Designing an antibody against a NifU C-terminal domain protein

The target is the NIF system FeS cluster assembly NifU C-terminal domain-containing protein from Candidatus Uhrbacteria.

Target sequence: MLQEEMLKKIEEALVKIRPLLAQDGGDIELLSFDPGTQMVTVRFLGACQGCPMAQFTLQRIIKTTIQESCPFVTDVILNP

Starting antibody Fv, with heavy (HC) and light (LC) chains each numbered sequentially: VH: EVQLLESGGGLVQPGGSLRLSCAASGFTVDSISMNWVRQAPGKGLEWVSSISARRGTTYYADSVKGRFTISRDNSKNTLYLQMNSLRAEDTAVYYCAGFSLFSLKSVWGQGTTVTVSS VL: DIQMTQSPSSLSASVGDRVTITCRSSQRVSFFVNWYQQKPGKAPKLLIFVLDTLQSGVPSRFRGSGSETDFTLTISGLQPEDSATYYCQQFLPYPRTFGGGTKVEIK

The predicted pose of the binder on its target:
Amino acid sequence: MLQEEMLKKIEEALVKIRPLLAQDGGDIELLSFDPGTQMVTVRFLGACQGCPMAQFTLQRIIKTTIQESCPFVTDVILNP
Amino acid sequence: EVQLLESGGGLVQPGGSLRLSCAASGFTVDSISMNWVRQAPGKGLEWVSSISARRGTTYYADSVKGRFTISRDNSKNTLYLQMNSLRAEDTAVYYCAGFSLFSLKSVWGQGTTVTVSS
Amino acid sequence: DIQMTQSPSSLSASVGDRVTITCRSSQRVSFFVNWYQQKPGKAPKLLIFVLDTLQSGVPSRFRGSGSETDFTLTISGLQPEDSATYYCQQFLPYPRTFGGGTKVEIK
């Protein structure tokens, strides 16, 4: 699978998550995918910032959602 | 401390109108998703309406679309539910609830009773 | 609209028992399911947030689980204060819908 195809699949998975975040005035940004480590880096935007426990729970939800359609992803990393 | 207090319930005839208020304290009403949930006497919970944080996107249950309007006034830190064309089946306790995925907080008022009867 | 079918509608159990309440959605719902507790004359209280996350102050005997269409609330070691009605809710997509409730009584 080409890297551009992998990024597109990751973005499609994030589209499933954005309605959840938008209800509370938040959003999520895909920053990068490292093909060597197969790690996705994301950043929460807006009201999602500043609550470490909520961010931990949201990271777990986002990782699970991405991995459901993108099993090639090994982990999701939150960049502040 | 975080609190919600509903007011404006009462007895109203079918076809009538009523406006419920929900005063928020300890947080700003536009900072989290705000909701109206109702419970008819002896029945379960029914979601009525939501308004999203910040943007204020509104959502309604099919049973109330076109008749009820959710809104908020940030200067008064208050959520509203305007209820028009009321029917007997709208009789319920109406709860105001705030829910935040990001703060992991849920806050509920004590409810205000609406009775629609001839 | 997604229907949430909750079972049983009521149950009676003894202190110390393990209690299981199930909720089935009519369509696939990811993990956007909450659980609420309501005592007579009181507003509902959020117990479990997004499938399995306990709210602050909720005892660890409560556990949420499930996937896709089948969701479970488990109370391990039932206590007298757990006598209440429990509701599941799917909260995405809209419209949000509650299950019909499960009344839990102590024998």

Every structure and binding effect described here is a computational prediction, not a measurement.

The starting design is the first reference. Does aspartate in place of HC Phe102, which rests on the target's Asp24, Ala47 and Cys48, make a better binder?

Prediction: No, it's no different. The aspartate meets target Cys51 and makes a backbone hydrogen bond to Asp24, so the ring seems dispensable.

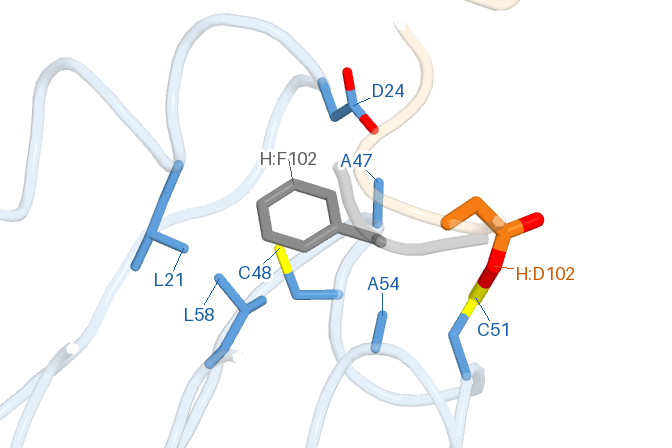
Aspartate in place of HC Phe102 near target Asp24 and Cys51, with the old side chain gray, the new orange and the target blue. The close-ups each come from a single predicted structure, whose polar contacts are dashed; some don't hold up in repeat predictions, and the text doesn't count them.

LC Asp52 forms a salt bridge with target Arg60. If we put glycine in its place, should we expect improvement?

Prediction: No, expect a decline. No reliable binding pose emerges, plausibly because glycine cannot pair with the arginine's charge.

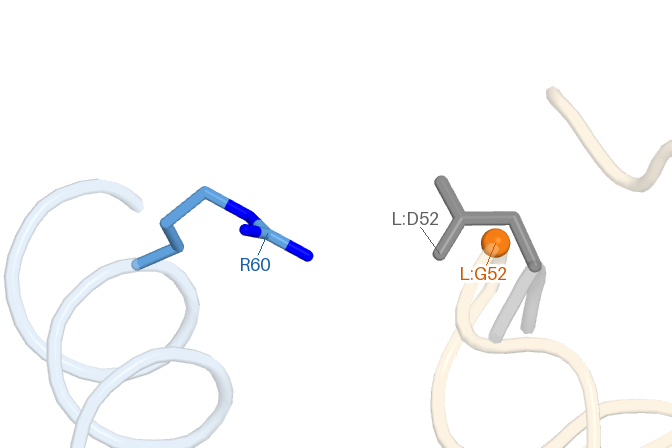
Glycine in place of LC Asp52, with target Arg60.

LC Thr53 hydrogen-bonds to target Arg60, and LC Leu92 lies against Pro19 and Leu20. How is the favourability of binding affected by glutamine in place of Thr53 together with lysine in place of Leu92?

Prediction: It goes down, and the pose becomes uncertain. Lysine may suit that nonpolar patch poorly, but either mutation could be responsible.

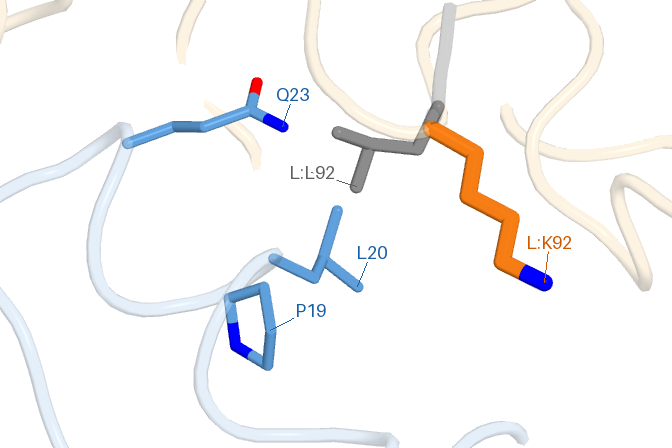
Lysine in place of LC Leu92, with target Pro19 and Leu20.

Does arginine in place of HC Ser33, which grazes target Gln23 and Asp24, make a better binder?

Prediction: No, a worse one. The model settles on no clear pose. Perhaps such a long, charged side chain is hard to accommodate here, even near an aspartate.

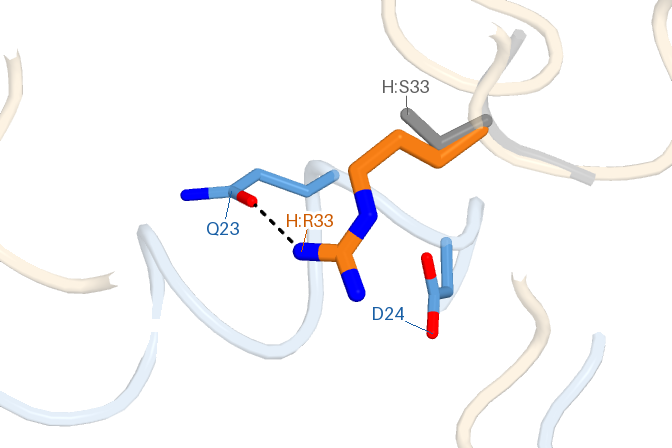
Arginine in place of HC Ser33, with target Gln23 and Asp24.

Should we expect improvement from leucine in place of LC Phe91, which presses against target Leu20?

Prediction: No, expect no meaningful change. Leucine only brushes Leu20, while LC Phe31 picks up target Glu68. Close aromatic packing here appears optional.

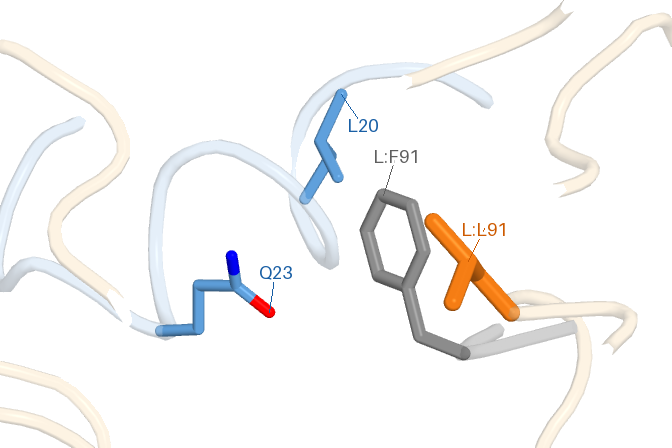
Leucine in place of LC Phe91, with target Leu20 and Gln23.

HC Phe102 touches target Asp24, Ala47 and Cys48, whereas HC Ser103 has no stable contact. How does binding respond to methionine in place of Phe102 and glutamine in place of Ser103?

Prediction: It is essentially unaffected. Methionine lies against target Asp24, Cys48 and Leu58, with a backbone hydrogen bond to Asp24, and glutamine skims Cys51 and Ala54. This stretch of loop seems adaptable.

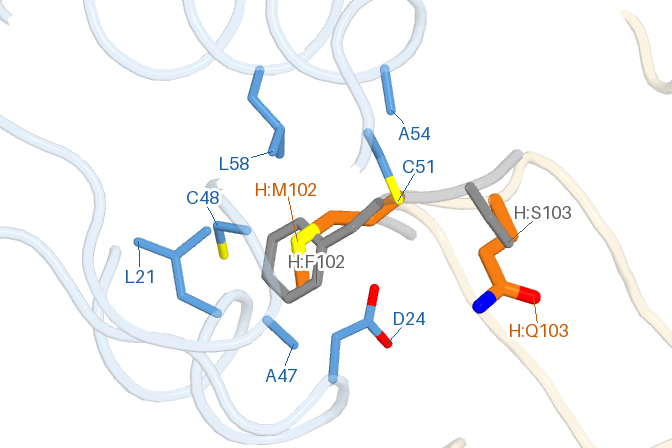
Methionine and glutamine in place of HC Phe102 and Ser103, near target Asp24, Cys48 and Cys51.

Does threonine in place of HC Arg54, which just reaches target Ala47, make a better binder?

Prediction: No, it's about the same. Threonine makes no lasting contact, and there was probably little to lose.

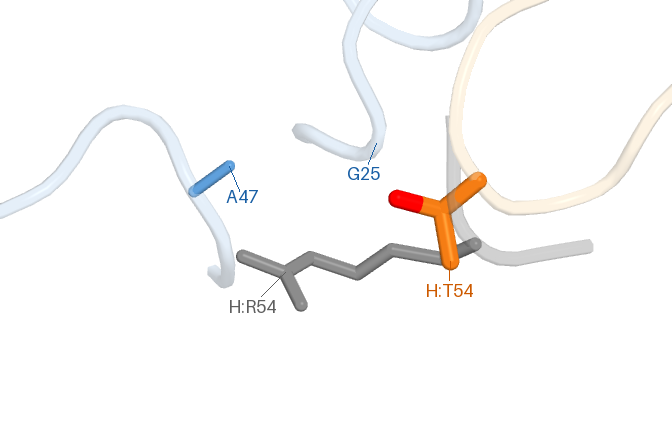
Threonine in place of HC Arg54, with target Gly25 and Ala47.

HC Leu101 nestles among target Leu20, Leu21, Asp24 and Leu58, with a backbone hydrogen bond to Asp24, and LC Val50 touches Ile61. Should phenylalanine in place of Leu101 plus glycine in place of Val50 improve the binder?

Prediction: No, expect a decline. No dependable pose remains. The ring may crowd the leucines, or glycine may leave Ile61 uncovered; this trial cannot separate the two.

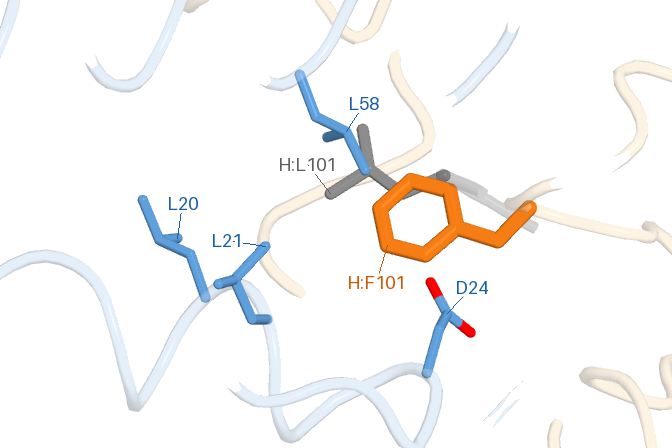
Phenylalanine in place of HC Leu101, with target Leu20, Leu21, Asp24 and Leu58.

HC Arg54 grazes target Ala47, and HC Phe102 covers Asp24, Ala47 and Cys48. How is binding affected by tyrosine in place of Arg54 with methionine in place of Phe102?

Prediction: It is much the same. Both new residues contact target Ala47, and methionine also touches Cys48 and bonds to Asp24 through its backbone. Extra packing on this target loop apparently earns little.

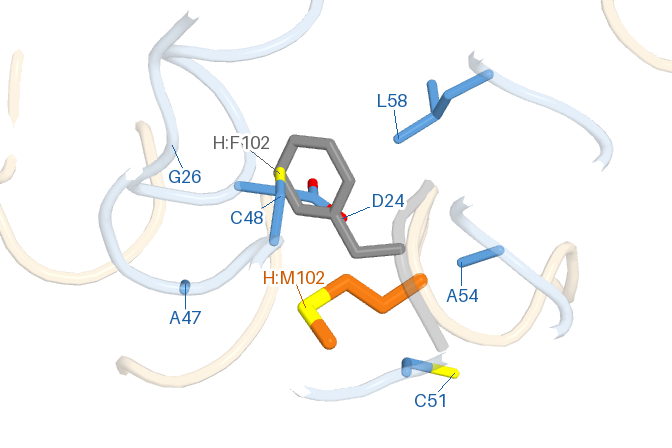
Methionine in place of HC Phe102, near target Asp24, Ala47 and Cys48.

HC Ala53 touches target Asp24 and shares a backbone-to-backbone hydrogen bond with Gln23. Does glutamate in its place make a better binder?

Prediction: No, it's no different. Glutamate meets target Ala47 instead. HC Tyr59 now bonds to the Gln23 backbone and LC Phe32 reaches target Ile17 and Ile61, while HC Leu101 and LC Phe91 lose Leu20. Gains and losses may cancel.

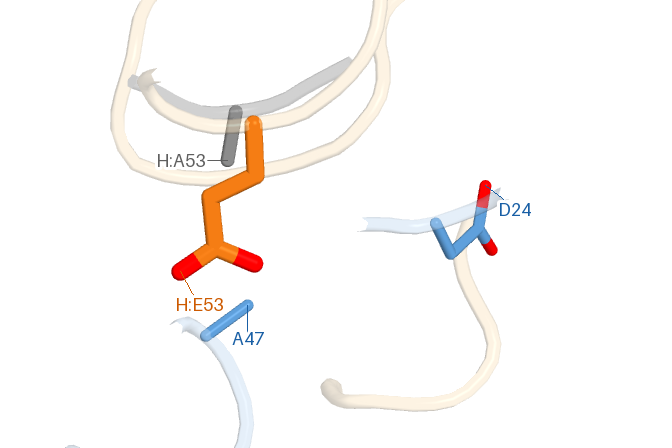
Glutamate in place of HC Ala53, with target Asp24 and Ala47 and the old binder overlaid on the new pose.

If we introduce asparagine in place of HC Ser52, which sits against target Gln23, should we expect improvement?

Prediction: Yes, improvement is expected, and this becomes the reference. Asparagine spans target Ala22 and Gln23, and HC Phe102 gains a backbone hydrogen bond to Asp24, although LC Phe31 and Phe32 lose some packing. The larger polar side chain may fit this helix end more snugly.

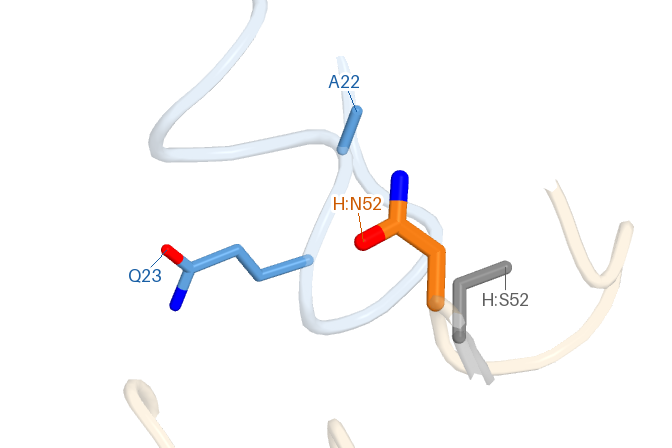
Asparagine in place of HC Ser52, with target Ala22 and Gln23.

LC Phe32 now lightly touches target Lys16, Leu20, Ile61 and Thr65. How is the favourability of binding affected by asparagine in its place?

Prediction: It goes down. Asparagine only skims Leu20, and HC Leu101 loses its packing against target Leu21 and Asp24. The ring may help seat its neighbours.

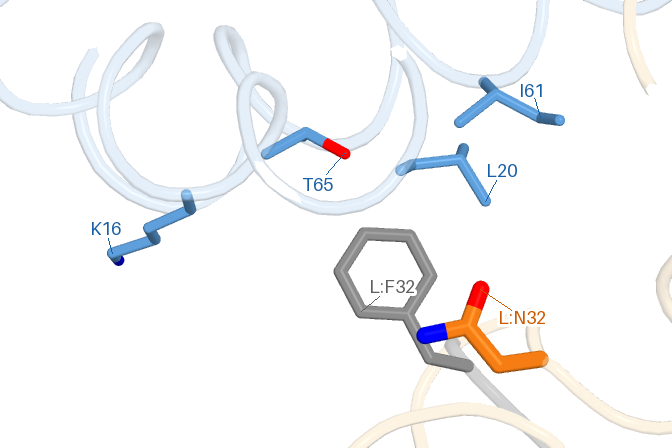
Asparagine in place of LC Phe32, with target Lys16, Leu20, Ile61 and Thr65.

HC Arg54 now rests on target Gly25, and HC Leu101 on Leu20, Leu21, Asp24 and Leu58. Do glutamate in place of Arg54 and serine in place of Leu101 make a better binder?

Prediction: No, a worse one. Glutamate keeps the Gly25 contact. Serine adds hydrogen bonds to target Gln23 and the Leu20 backbone but loses Leu21 and Leu58. Polar bonds may be a poor trade for buried leucine, though the glutamate could also contribute.

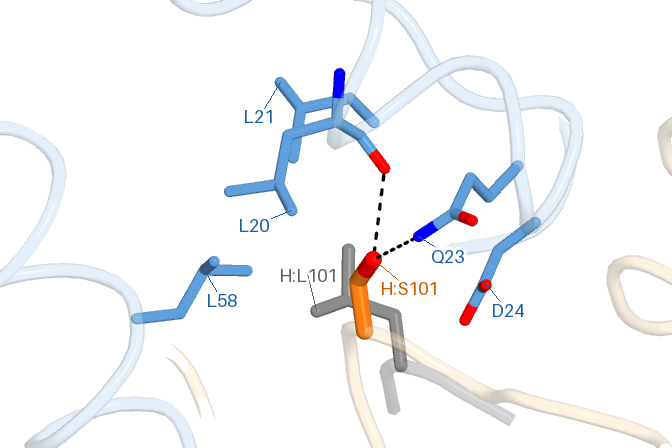
Serine in place of HC Leu101, with target Leu20, Leu21, Gln23 and Leu58.

Should we expect improvement from arginine in place of HC Leu101, amid target Leu20, Leu21, Asp24 and Leu58?

Prediction: No, expect a steep decline. No credible pose is found. Despite nearby Asp24, this largely hydrophobic spot probably resists a bulky charged group.

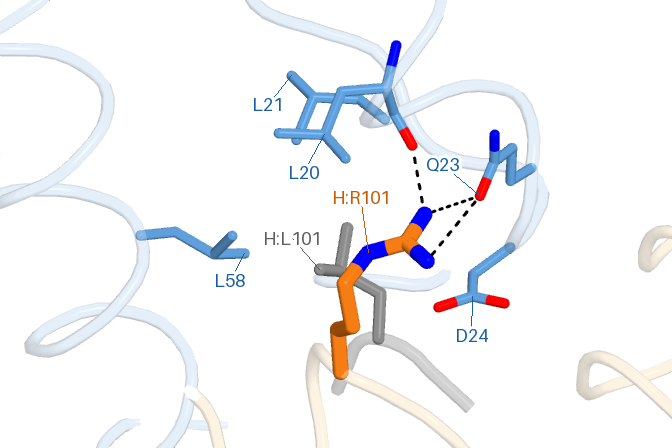
Arginine in place of HC Leu101, with target Leu20, Leu21, Asp24 and Leu58.

HC Ser100 grazes target Asp24, and LC Asp52 pairs with Arg60. How does binding respond to tyrosine in place of Ser100 and phenylalanine in place of Asp52?

Prediction: Its favourability falls sharply. Neither ring holds a contact, and HC Phe102 loses its backbone bond to Asp24. The missing salt bridge is a likely cause, as with glycine earlier, but the tyrosine may share the blame.

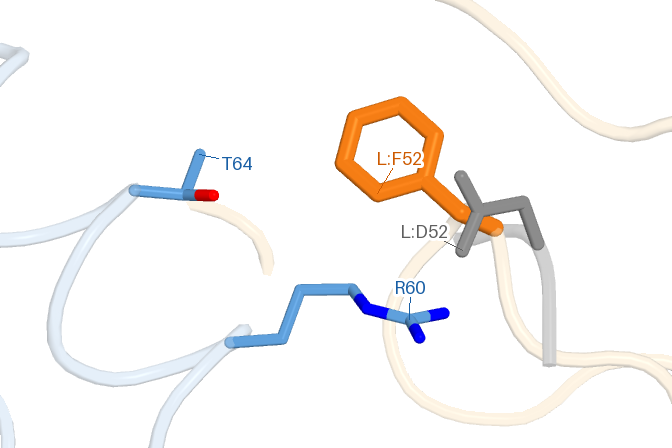
Phenylalanine in place of LC Asp52, with target Arg60 and Thr64.

HC Ser33 now lies against target Gln23, while LC Arg28 has no stable contact. Do isoleucine in place of Ser33 and lysine in place of Arg28 make a better binder?

Prediction: Yes, they do, and both enter the reference. Isoleucine keeps the Gln23 contact, and lysine makes no steady one. A compact nonpolar side chain may cover Gln23 better, but neither mutation is tested alone.

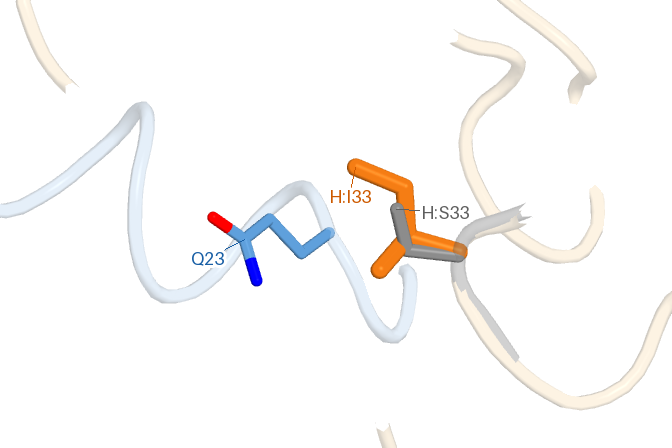
Isoleucine in place of HC Ser33, with target Gln23.

If we introduce tryptophan in place of LC Arg96, which hydrogen-bonds to target Gln23, should we expect improvement?

Prediction: No, expect a large decline. The pose is no longer well defined. The rigid ring probably cannot reproduce arginine's reach and hydrogen bonding.

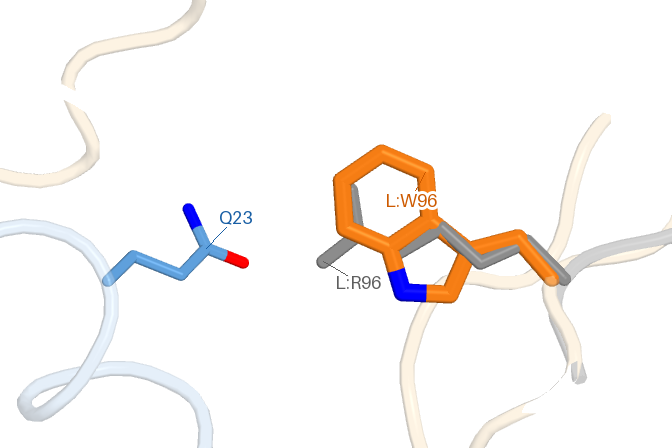
Tryptophan in place of LC Arg96, with target Gln23 and the variant overlaid on the earlier design's pose.

LC Phe31 now leans on target Thr64 and Glu68. How is the favourability of binding affected by isoleucine in its place?

Prediction: It goes up, giving a new reference. Isoleucine keeps Thr64 and trades Glu68 for Ile61, plausibly a better match for a branched hydrophobic side chain.

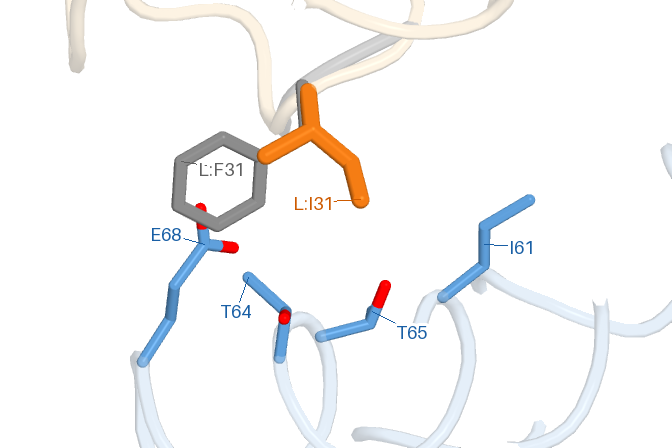
Isoleucine in place of LC Phe31, with target Ile61, Thr64 and Glu68.

This design is the best overall, carrying HC Ile33 and Asn52 with LC Lys28 and Ile31. It is predicted to bind far better than the start, though its modelled interface is only moderately certain.

Final sequence: VH: EVQLLESGGGLVQPGGSLRLSCAASGFTVDSIIMNWVRQAPGKGLEWVSSINARRGTTYYADSVKGRFTISRDNSKNTLYLQMNSLRAEDTAVYYCAGFSLFSLKSVWGQGTTVTVSS VL: DIQMTQSPSSLSASVGDRVTITCRSSQKVSIFVNWYQQKPGKAPKLLIFVLDTLQSGVPSRFRGSGSETDFTLTISGLQPEDSATYYCQQFLPYPRTFGGGTKVEIK

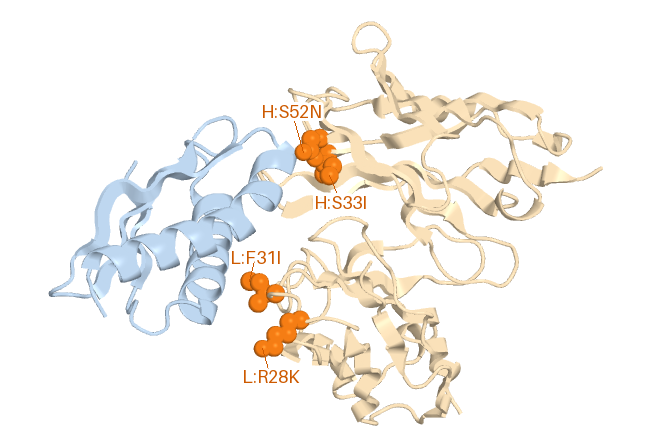
The final complex, with the target pale blue, the binder pale orange and the side chains that differ from the start as orange spheres.

What does this target want? The predictions favour hydrophobic cover on its helices: HC Leu101 on target Leu20 and Leu21, LC Leu92 on Pro19 and Leu20, and LC Ile31 and Val50 on Ile61, with the ring of LC Phe32 retained. They favour surrounding target Gln23 with compact HC Ile33, polar HC Asn52 and a hydrogen bond from LC Arg96, and meeting target Arg60 with acidic LC Asp52, supported by LC Thr53. Support for HC Ile33 and LC Val50, Thr53 and Leu92 comes only from paired mutations.

HC positions 53, 54, 102 and 103 and LC position 91 tolerate the substitutions tried, without predicted gain. The predictions argue against arginine at HC 33 or 101, asparagine at LC 32, tryptophan at LC 96 and removing the charge at LC 52. They also suggest caution about exchanging hydrophobic packing for extra hydrogen bonds.